# A minibinder against a DUF7768 domain

The starting design is an 82-residue minibinder that lays two strands and neighboring loops against a DUF7768 domain-containing protein from the Patescibacteria group.

Target sequence: MSKIVFTAFARENFYLREYITKFVLEKNHTPLSAFMMFSYFLMDSIERQRLIEANNSLVKISDEVWVFGKISPGVAEEIALAKSLSLKVKYFSIVALNDISSEIRFEETEICENLER

Starting binder: MRELLAGGEVVAVYQEGDEAVVVAKRRLRKTYSIDIKDELGNTHRVHVRRFLGEIRADLINIDESYDRRKPRSFRSVRLILE

A model of the two together, with the target as the first chain:
């Protein structure tokens, strides 16, 4: 029942990595997060292609891919890889209240690229 | 390079050596997004917010040239609470 879930989200949302990790754990799954595994400053010191290869390896060992927020080019590549491997992909919007420091929430949704389904 | 923020829950964001320094109030409630340029002209984004009761600061380079392996001037972010 518990699954390994690759968490896909845009680099600009790096600060949400712990919120996303907590959310997946609360759903009784194991989050696999490149941004929790590789620190920002480490990632900045490594050749981009090597990071892409490492990130793809994480997707390949996952049971599902959960996408949070907008789909950047990097996230789009992770979605494409997941679909080529027939992995389940789920989409979540990021719900934040700018005037409140309450926890950020995530709501499962459908995104614009699913309009043809 | 140094940027002072008058009033509010984030007091200052500035560079000290290769460190981005963030000064924030212990009472901070909102999430703040603040851009700062390093000495090389790269724009970085600082997010300051409360997570599980603790105030956190994160920094990421948002300059489009980041992918071209430009040297960065920041190697860490430091949070000071007052």
């Amino acid at each position: 029942m518990s699954k390994i879930v690759f968490t896909a989200f845009a680099r600009e949302n790096f600060y949400l990595r712990e919120y996303i990790t907590k959310f997946v754990l609360e759903k009784n799954h194991t989050p696999l997060s490149a941004f929790m595994m590789f620190s920002y400053f480490l990632m900045d010191s490594i050749e981009r292609q090597r990071l892409i290869e490492a990130n793809n390896s994480l997707v390949k060992i996952s049971d599902e891919v959960w996408v949070f927020g907008k789909i950047s080019p990097g996230v789009a590549e992770e979605i494409a890889l997941a679909k080529s491997l027939s992995l389940k992909v789920k989409y979540f919007s990021i719900v934040a209240l700018n005037d409140i420091s309450s926890e950020i929430r995530f709501e499962e949704t459908e995104i614009c690229e699913n309009l043809e389904r | 390079m140094r940027e002072l923020l008058a009033g509010g829950e984030v007091v200052a964001v500035y560079q000290e050596g290769d460190e981005a320094v963030v000064v924030a109030k212990r009472r901070l409630r909102k999430t703040y997004s603040i851009d700062i340029k390093d000495e090389l002209g790269n724009t970085h984004r600082v997010h300051v917010r409360r997570f599980l009761g603790e105030i956190r600061a994160d920094l990421i380079n948002i300059d489009e040239s980041y992918d071209r392996r430009k040297p960065r001037s920041f190697r860490s972010v430091r949070l000071i609470l007052e």

On binder strand 4, H47, R49 and F51 cover the target's helical Y15, E18 and Y19. On strand 5, R56 and D58 form salt bridges with target E18 and R17, while I60 sits among target R11, F14 and Y40. One binder loop meets target D99 and S101, and another reaches target F41, D44 and R48.

All structures and binding changes here are computational predictions, not laboratory measurements. Each variant mutates the current lead, the best binder so far, and is compared with it.

## Strand 4 and the flanking contacts

With R29A, R56M, R75L and V77T, the binder is predicted to hold the target far more loosely. No reliable bound arrangement emerges. Removing R56's salt bridge to target E18 may contribute, but the mutations cannot be separated. The starting design remains the current lead.

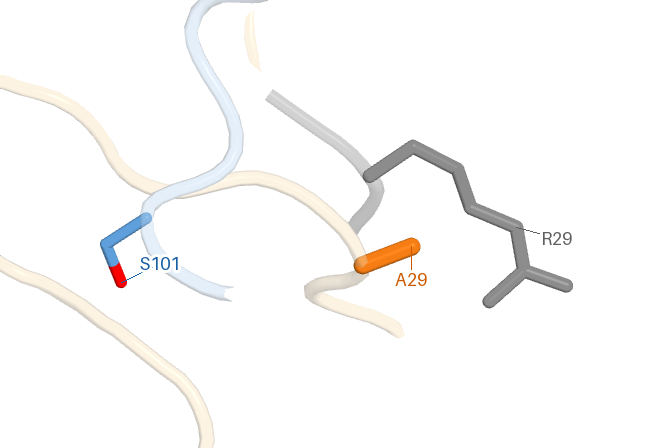
R29A beside target S101, with the old side chain gray, the new one orange and the target blue. These views use one predicted model apiece and draw its polar contacts as dashes; the text counts only contacts that most of the models share.

What T31I and R49N produce is much tighter predicted binding. T31 only grazed target Y15, whereas I31 packs against both Y15 and I104, a hydrophobic patch suited to isoleucine. N49 gives up arginine's packing and its salt bridge to target E18, but hydrogen-bonds to target Y19 and removes a positive charge near target R17. Either mutation could explain the gain, and both carry forward.

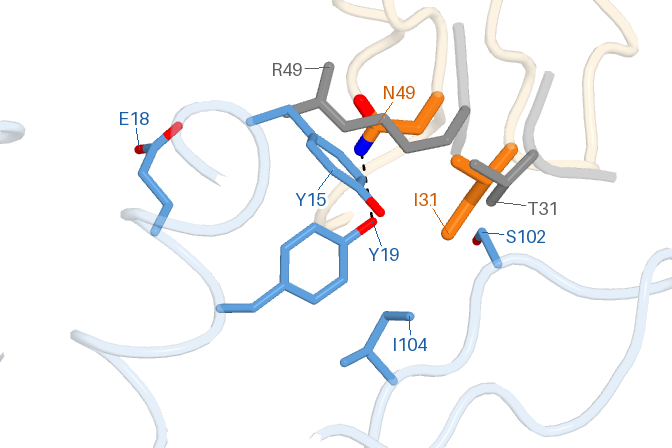
T31I and R49N with target Y15, E18, Y19 and I104.

Relative to the current lead, I31L, R68F and R72W seem to disfavor the modelled complex. L31 gains a backbone hydrogen bond with target D99 but loses target I104. Neither new aromatic finds a steady partner, and R72's salt bridge to target D44 disappears. These losses may outweigh relieving the repulsion between binder R68 and target R48.

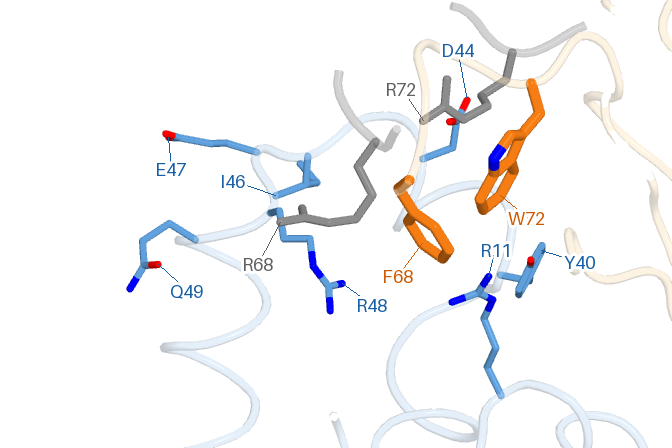
R68F and R72W near target D44 and R48.

Once R29M, F51M, R68N and R75I are introduced, the binder is expected to bind far more loosely. F51 spanned target E18, Y19 and K22, but M51 reaches only Y19, and binder N61 loses its backbone hydrogen bond to target Y40. New contacts, including N68 against target R48, apparently cannot compensate.

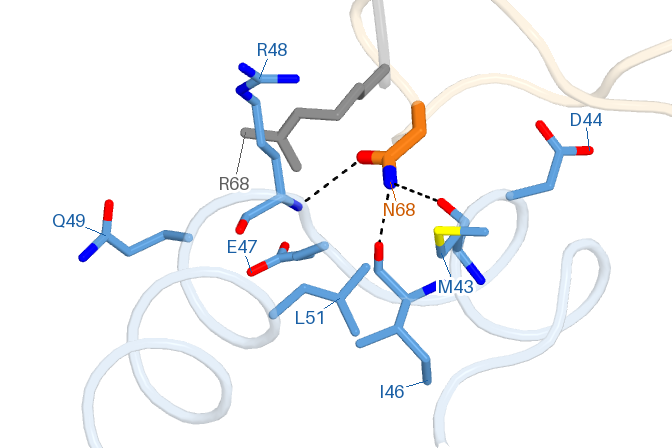
R68N with target D44, R48 and L51.

R29K, K30N and R56W produce much weaker predicted binding. The binder cannot be placed with confidence. In the current lead, K30 rests on target D99 and R56 pairs with target E18, so removing positive charge beside these acids is a plausible cost.

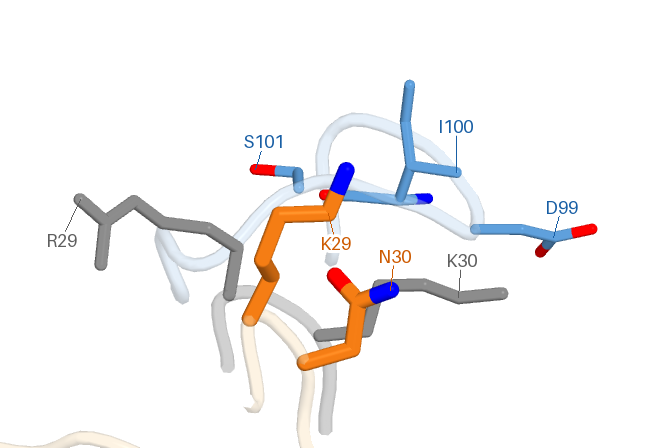
R29K and K30N beside target D99, I100 and S101.

Against the current lead, F51R, L52D and D58E seem to strongly disfavor the computed complex. Its geometry is uncertain. Charges replace nonpolar side chains that lay along the target helix bearing K22, which may spoil that packing.

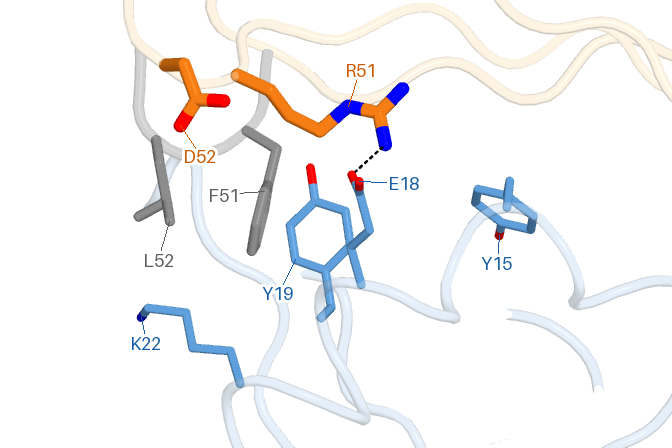
F51R and L52D with target E18, Y19 and K22.

With R29K, I31P, N49Y and F51L in place, the modelled grip is far looser. There is no dependable structure to inspect. Proline could distort the loop facing target Y15 and I104, and leucine offers target Y19 less surface than phenylalanine, but no single mutation can be blamed.

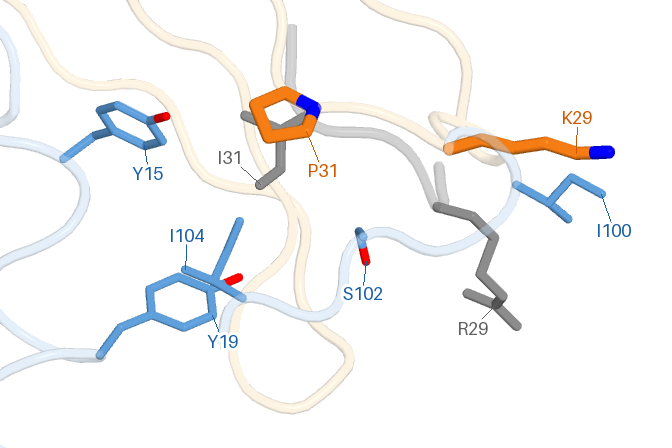
I31P and R29K near target Y15, I100 and I104.

## Strand 5 and the surrounding surface

What R50W, L52F, D58L and I60Y produce is much weaker computed binding. The docking is unresolved. Leucine cannot replace D58's salt bridge to target R17, and tyrosine may crowd I60's site by target F14 and Y40.

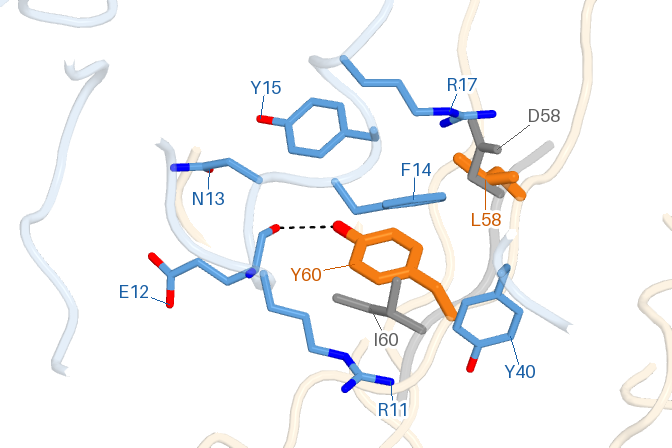
I60Y and D58L with target F14, Y15, R17 and Y40.

Relative to the current lead, D58Q, Y66F and F74L are predicted to strongly disfavor association. Again, no convincing placement appears. Binder Y66 and F74 only brushed the target, so suspicion falls on losing D58's charge beside target R17, though the loop mutations could act indirectly.

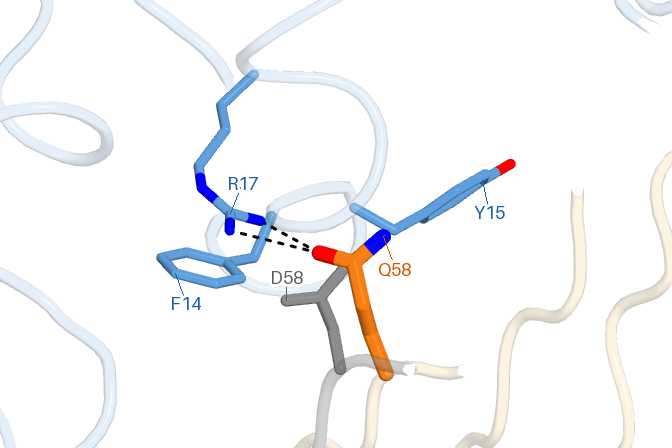
D58Q beside target F14, Y15 and R17.

Once I60V, Y66E and S76G are introduced, the binder is predicted to bind more tightly. E66 forms a salt bridge with target R48, where tyrosine merely skimmed target D44. The smaller V60 keeps target F14 and Y40 while trading E12 for R11, and G76 stays marginal. The new charge pair is a plausible cause, though it is not tested alone. This variant becomes the current lead.

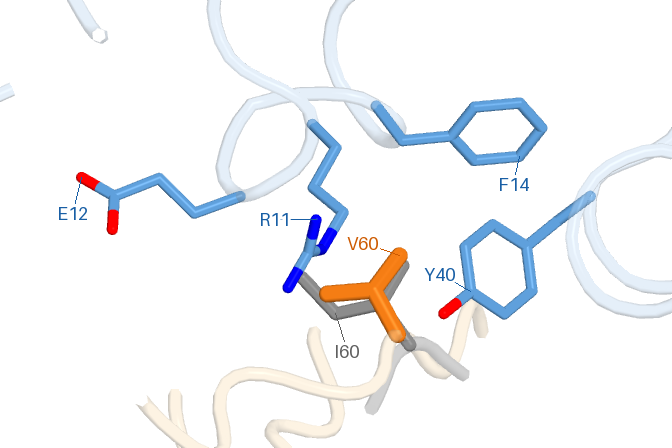
I60V among target R11, E12, F14 and Y40.

R29Y, I31V and R50M yield weaker modelled binding. Binder positions 29 and 50 lose their backbone hydrogen bonds to target S101, showing that side-chain changes can disturb main-chain contacts. V31 keeps target Y15 and S101 but no longer packs against D99, I100 or I104, suggesting that valine is too short.

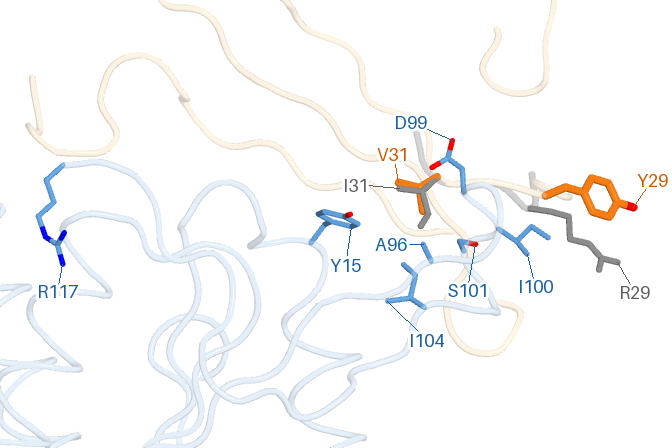
I31V and R29Y with target Y15, D99, I100, S101 and I104.

Compared with the current lead, D58W, R72K, R75W and G76M seem to strongly disfavor the predicted complex. The new contacts cannot be read reliably. Tryptophan at 58 removes the charge partner of target R17 and may be too bulky beside target F14 and Y15.

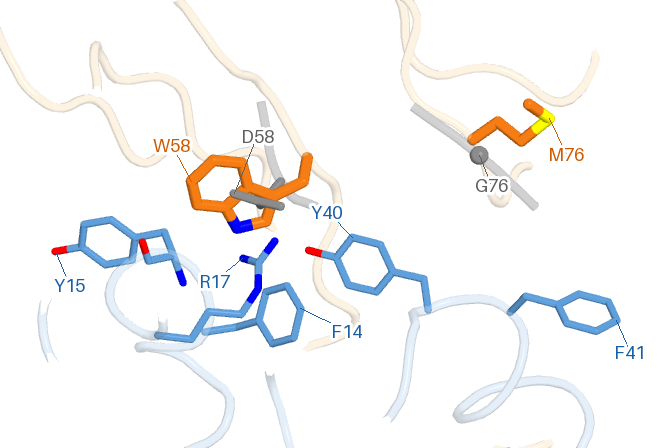
D58W and G76M with target F14, Y15, R17 and F41.

## The target's tyrosines and the binder's loops

With F51Y and R75M, the binder is expected to bind far more loosely. Y51 still packs against target E18 and Y19 and adds a hydrogen bond to E18's backbone, while M75 remains peripheral. Binder R68 now approaches the like-charged target R11, but the contacts do not readily explain so large a loss.

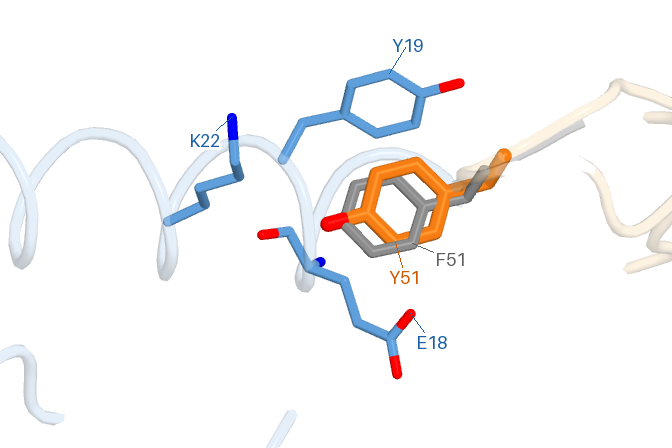
F51Y beside target E18, Y19 and K22.

What N49Y, D67E, K70P and R72S produce is tighter predicted binding. Y49 packs against target Y15 and Y19 and hydrogen-bonds to Y15's backbone, recovering contacts the original arginine made without its charge. E67 and P70 make no lasting contact, and S72 gives up the salt bridge to target D44. Meanwhile, binder E64 newly engages target R11 and R48, perhaps because its loop is reshaped. N49Y also appeared in a much weaker variant, so accompanying mutations matter. All four enter the current lead.

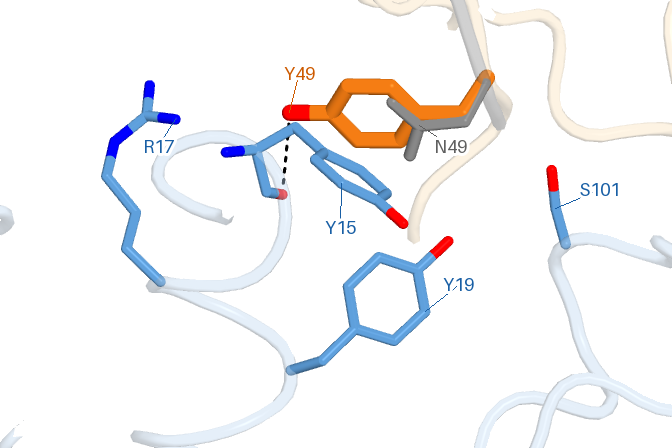
N49Y with target Y15, R17, Y19 and S101.

Relative to this lead, R50K, D58E, E64Q and R75Y seem to disfavor the modelled complex. E58 retains the salt bridge to target R17 but loses target Y15. Neutral Q64 forfeits salt bridges to target R11 and R48, and K50 loses its backbone hydrogen bond to target Y19. Any of these could contribute.

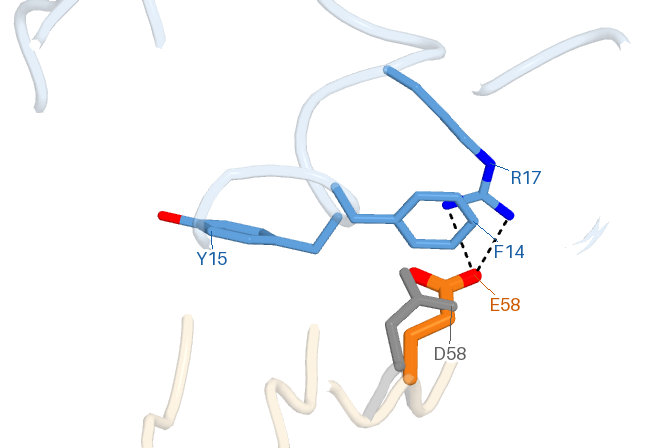
D58E beside target F14, Y15 and R17.

Once I31H, V60K and R75Y are introduced, predicted binding is far looser. No trustworthy complex results. Polar side chains replace nonpolar ones at both 31 and 60, and lysine would bring positive charge near target R11, probably a poor match.

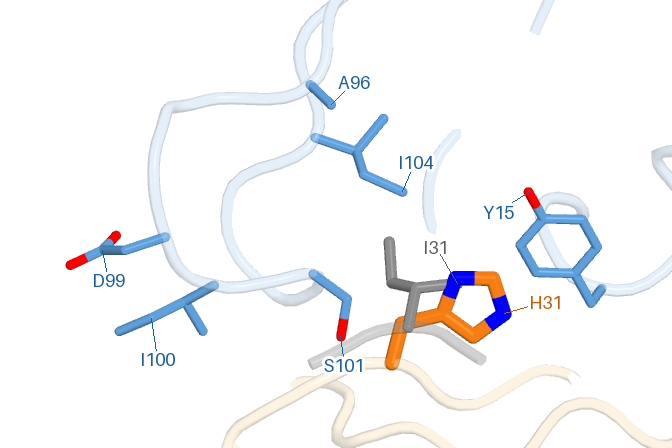
I31H among target Y15, D99, I100 and I104.

I31P, F51L and E66Y produce much weaker computed binding. The binder's position is uncertain. Proline lacks a backbone NH and could disrupt I31's hydrogen bond with target D99, while leucine removes the ring lying against target E18 and Y19. The current lead stands.

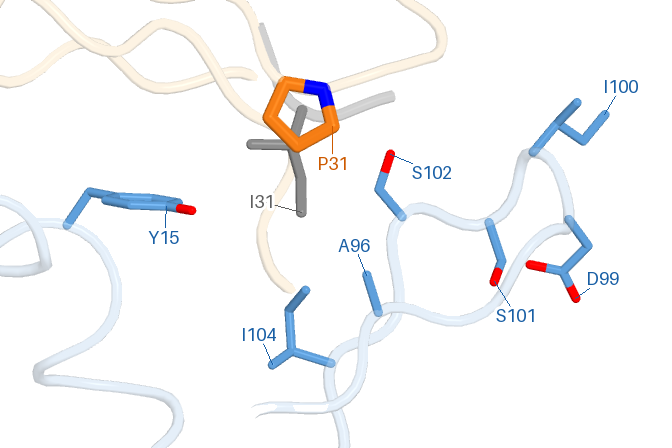
I31P with target Y15, D99, S101 and I104.

## What this target wants

The best design carries T31I, R49Y (by way of asparagine), I60V, Y66E, D67E, K70P, R72S and S76G, and is predicted to bind far more tightly than the start.

Its sequence: MRELLAGGEVVAVYQEGDEAVVVAKRRLRKIYSIDIKDELGNTHRVHVYRFLGEIRADLVNIDESEERRPPSSFRGVRLILE

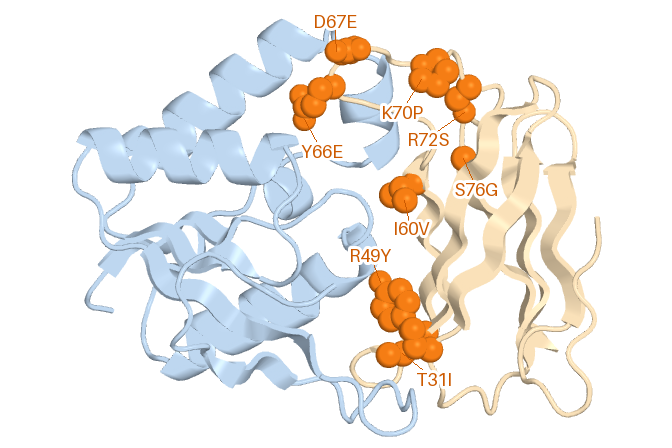
The whole final complex, with the target pale blue, the binder pale orange and side chains that differ from the start as orange spheres.

Because mutations always came in groups, preferences at single positions are inferences. The predictions favor nonpolar packing over the target's aromatic surface: isoleucine at binder 31 against target Y15 and I104, tyrosine at 49 against target Y15 and Y19, phenylalanine at 51 against target E18 and Y19, and a compact branched residue such as valine at 60 against target F14 and Y40.

Around this core, they favor complementary charges: binder R56 for target E18, D58 for target R17, and E64 for target R11 and R48. They also favor preserving the backbone hydrogen bonds from binder residues 29–31 to target D99 and S101. The salt bridge to target D44 appears dispensable.

The predictions argue against proline at 31, bulk or positive charge at 60, and replacing I31, F51, R56 or D58. Even the conservative I31L, I31V, F51Y and D58E occur only in variants with weaker predicted binding. So does every replacement of binder R75, although its faint contact with the target suggests that accompanying mutations may be responsible.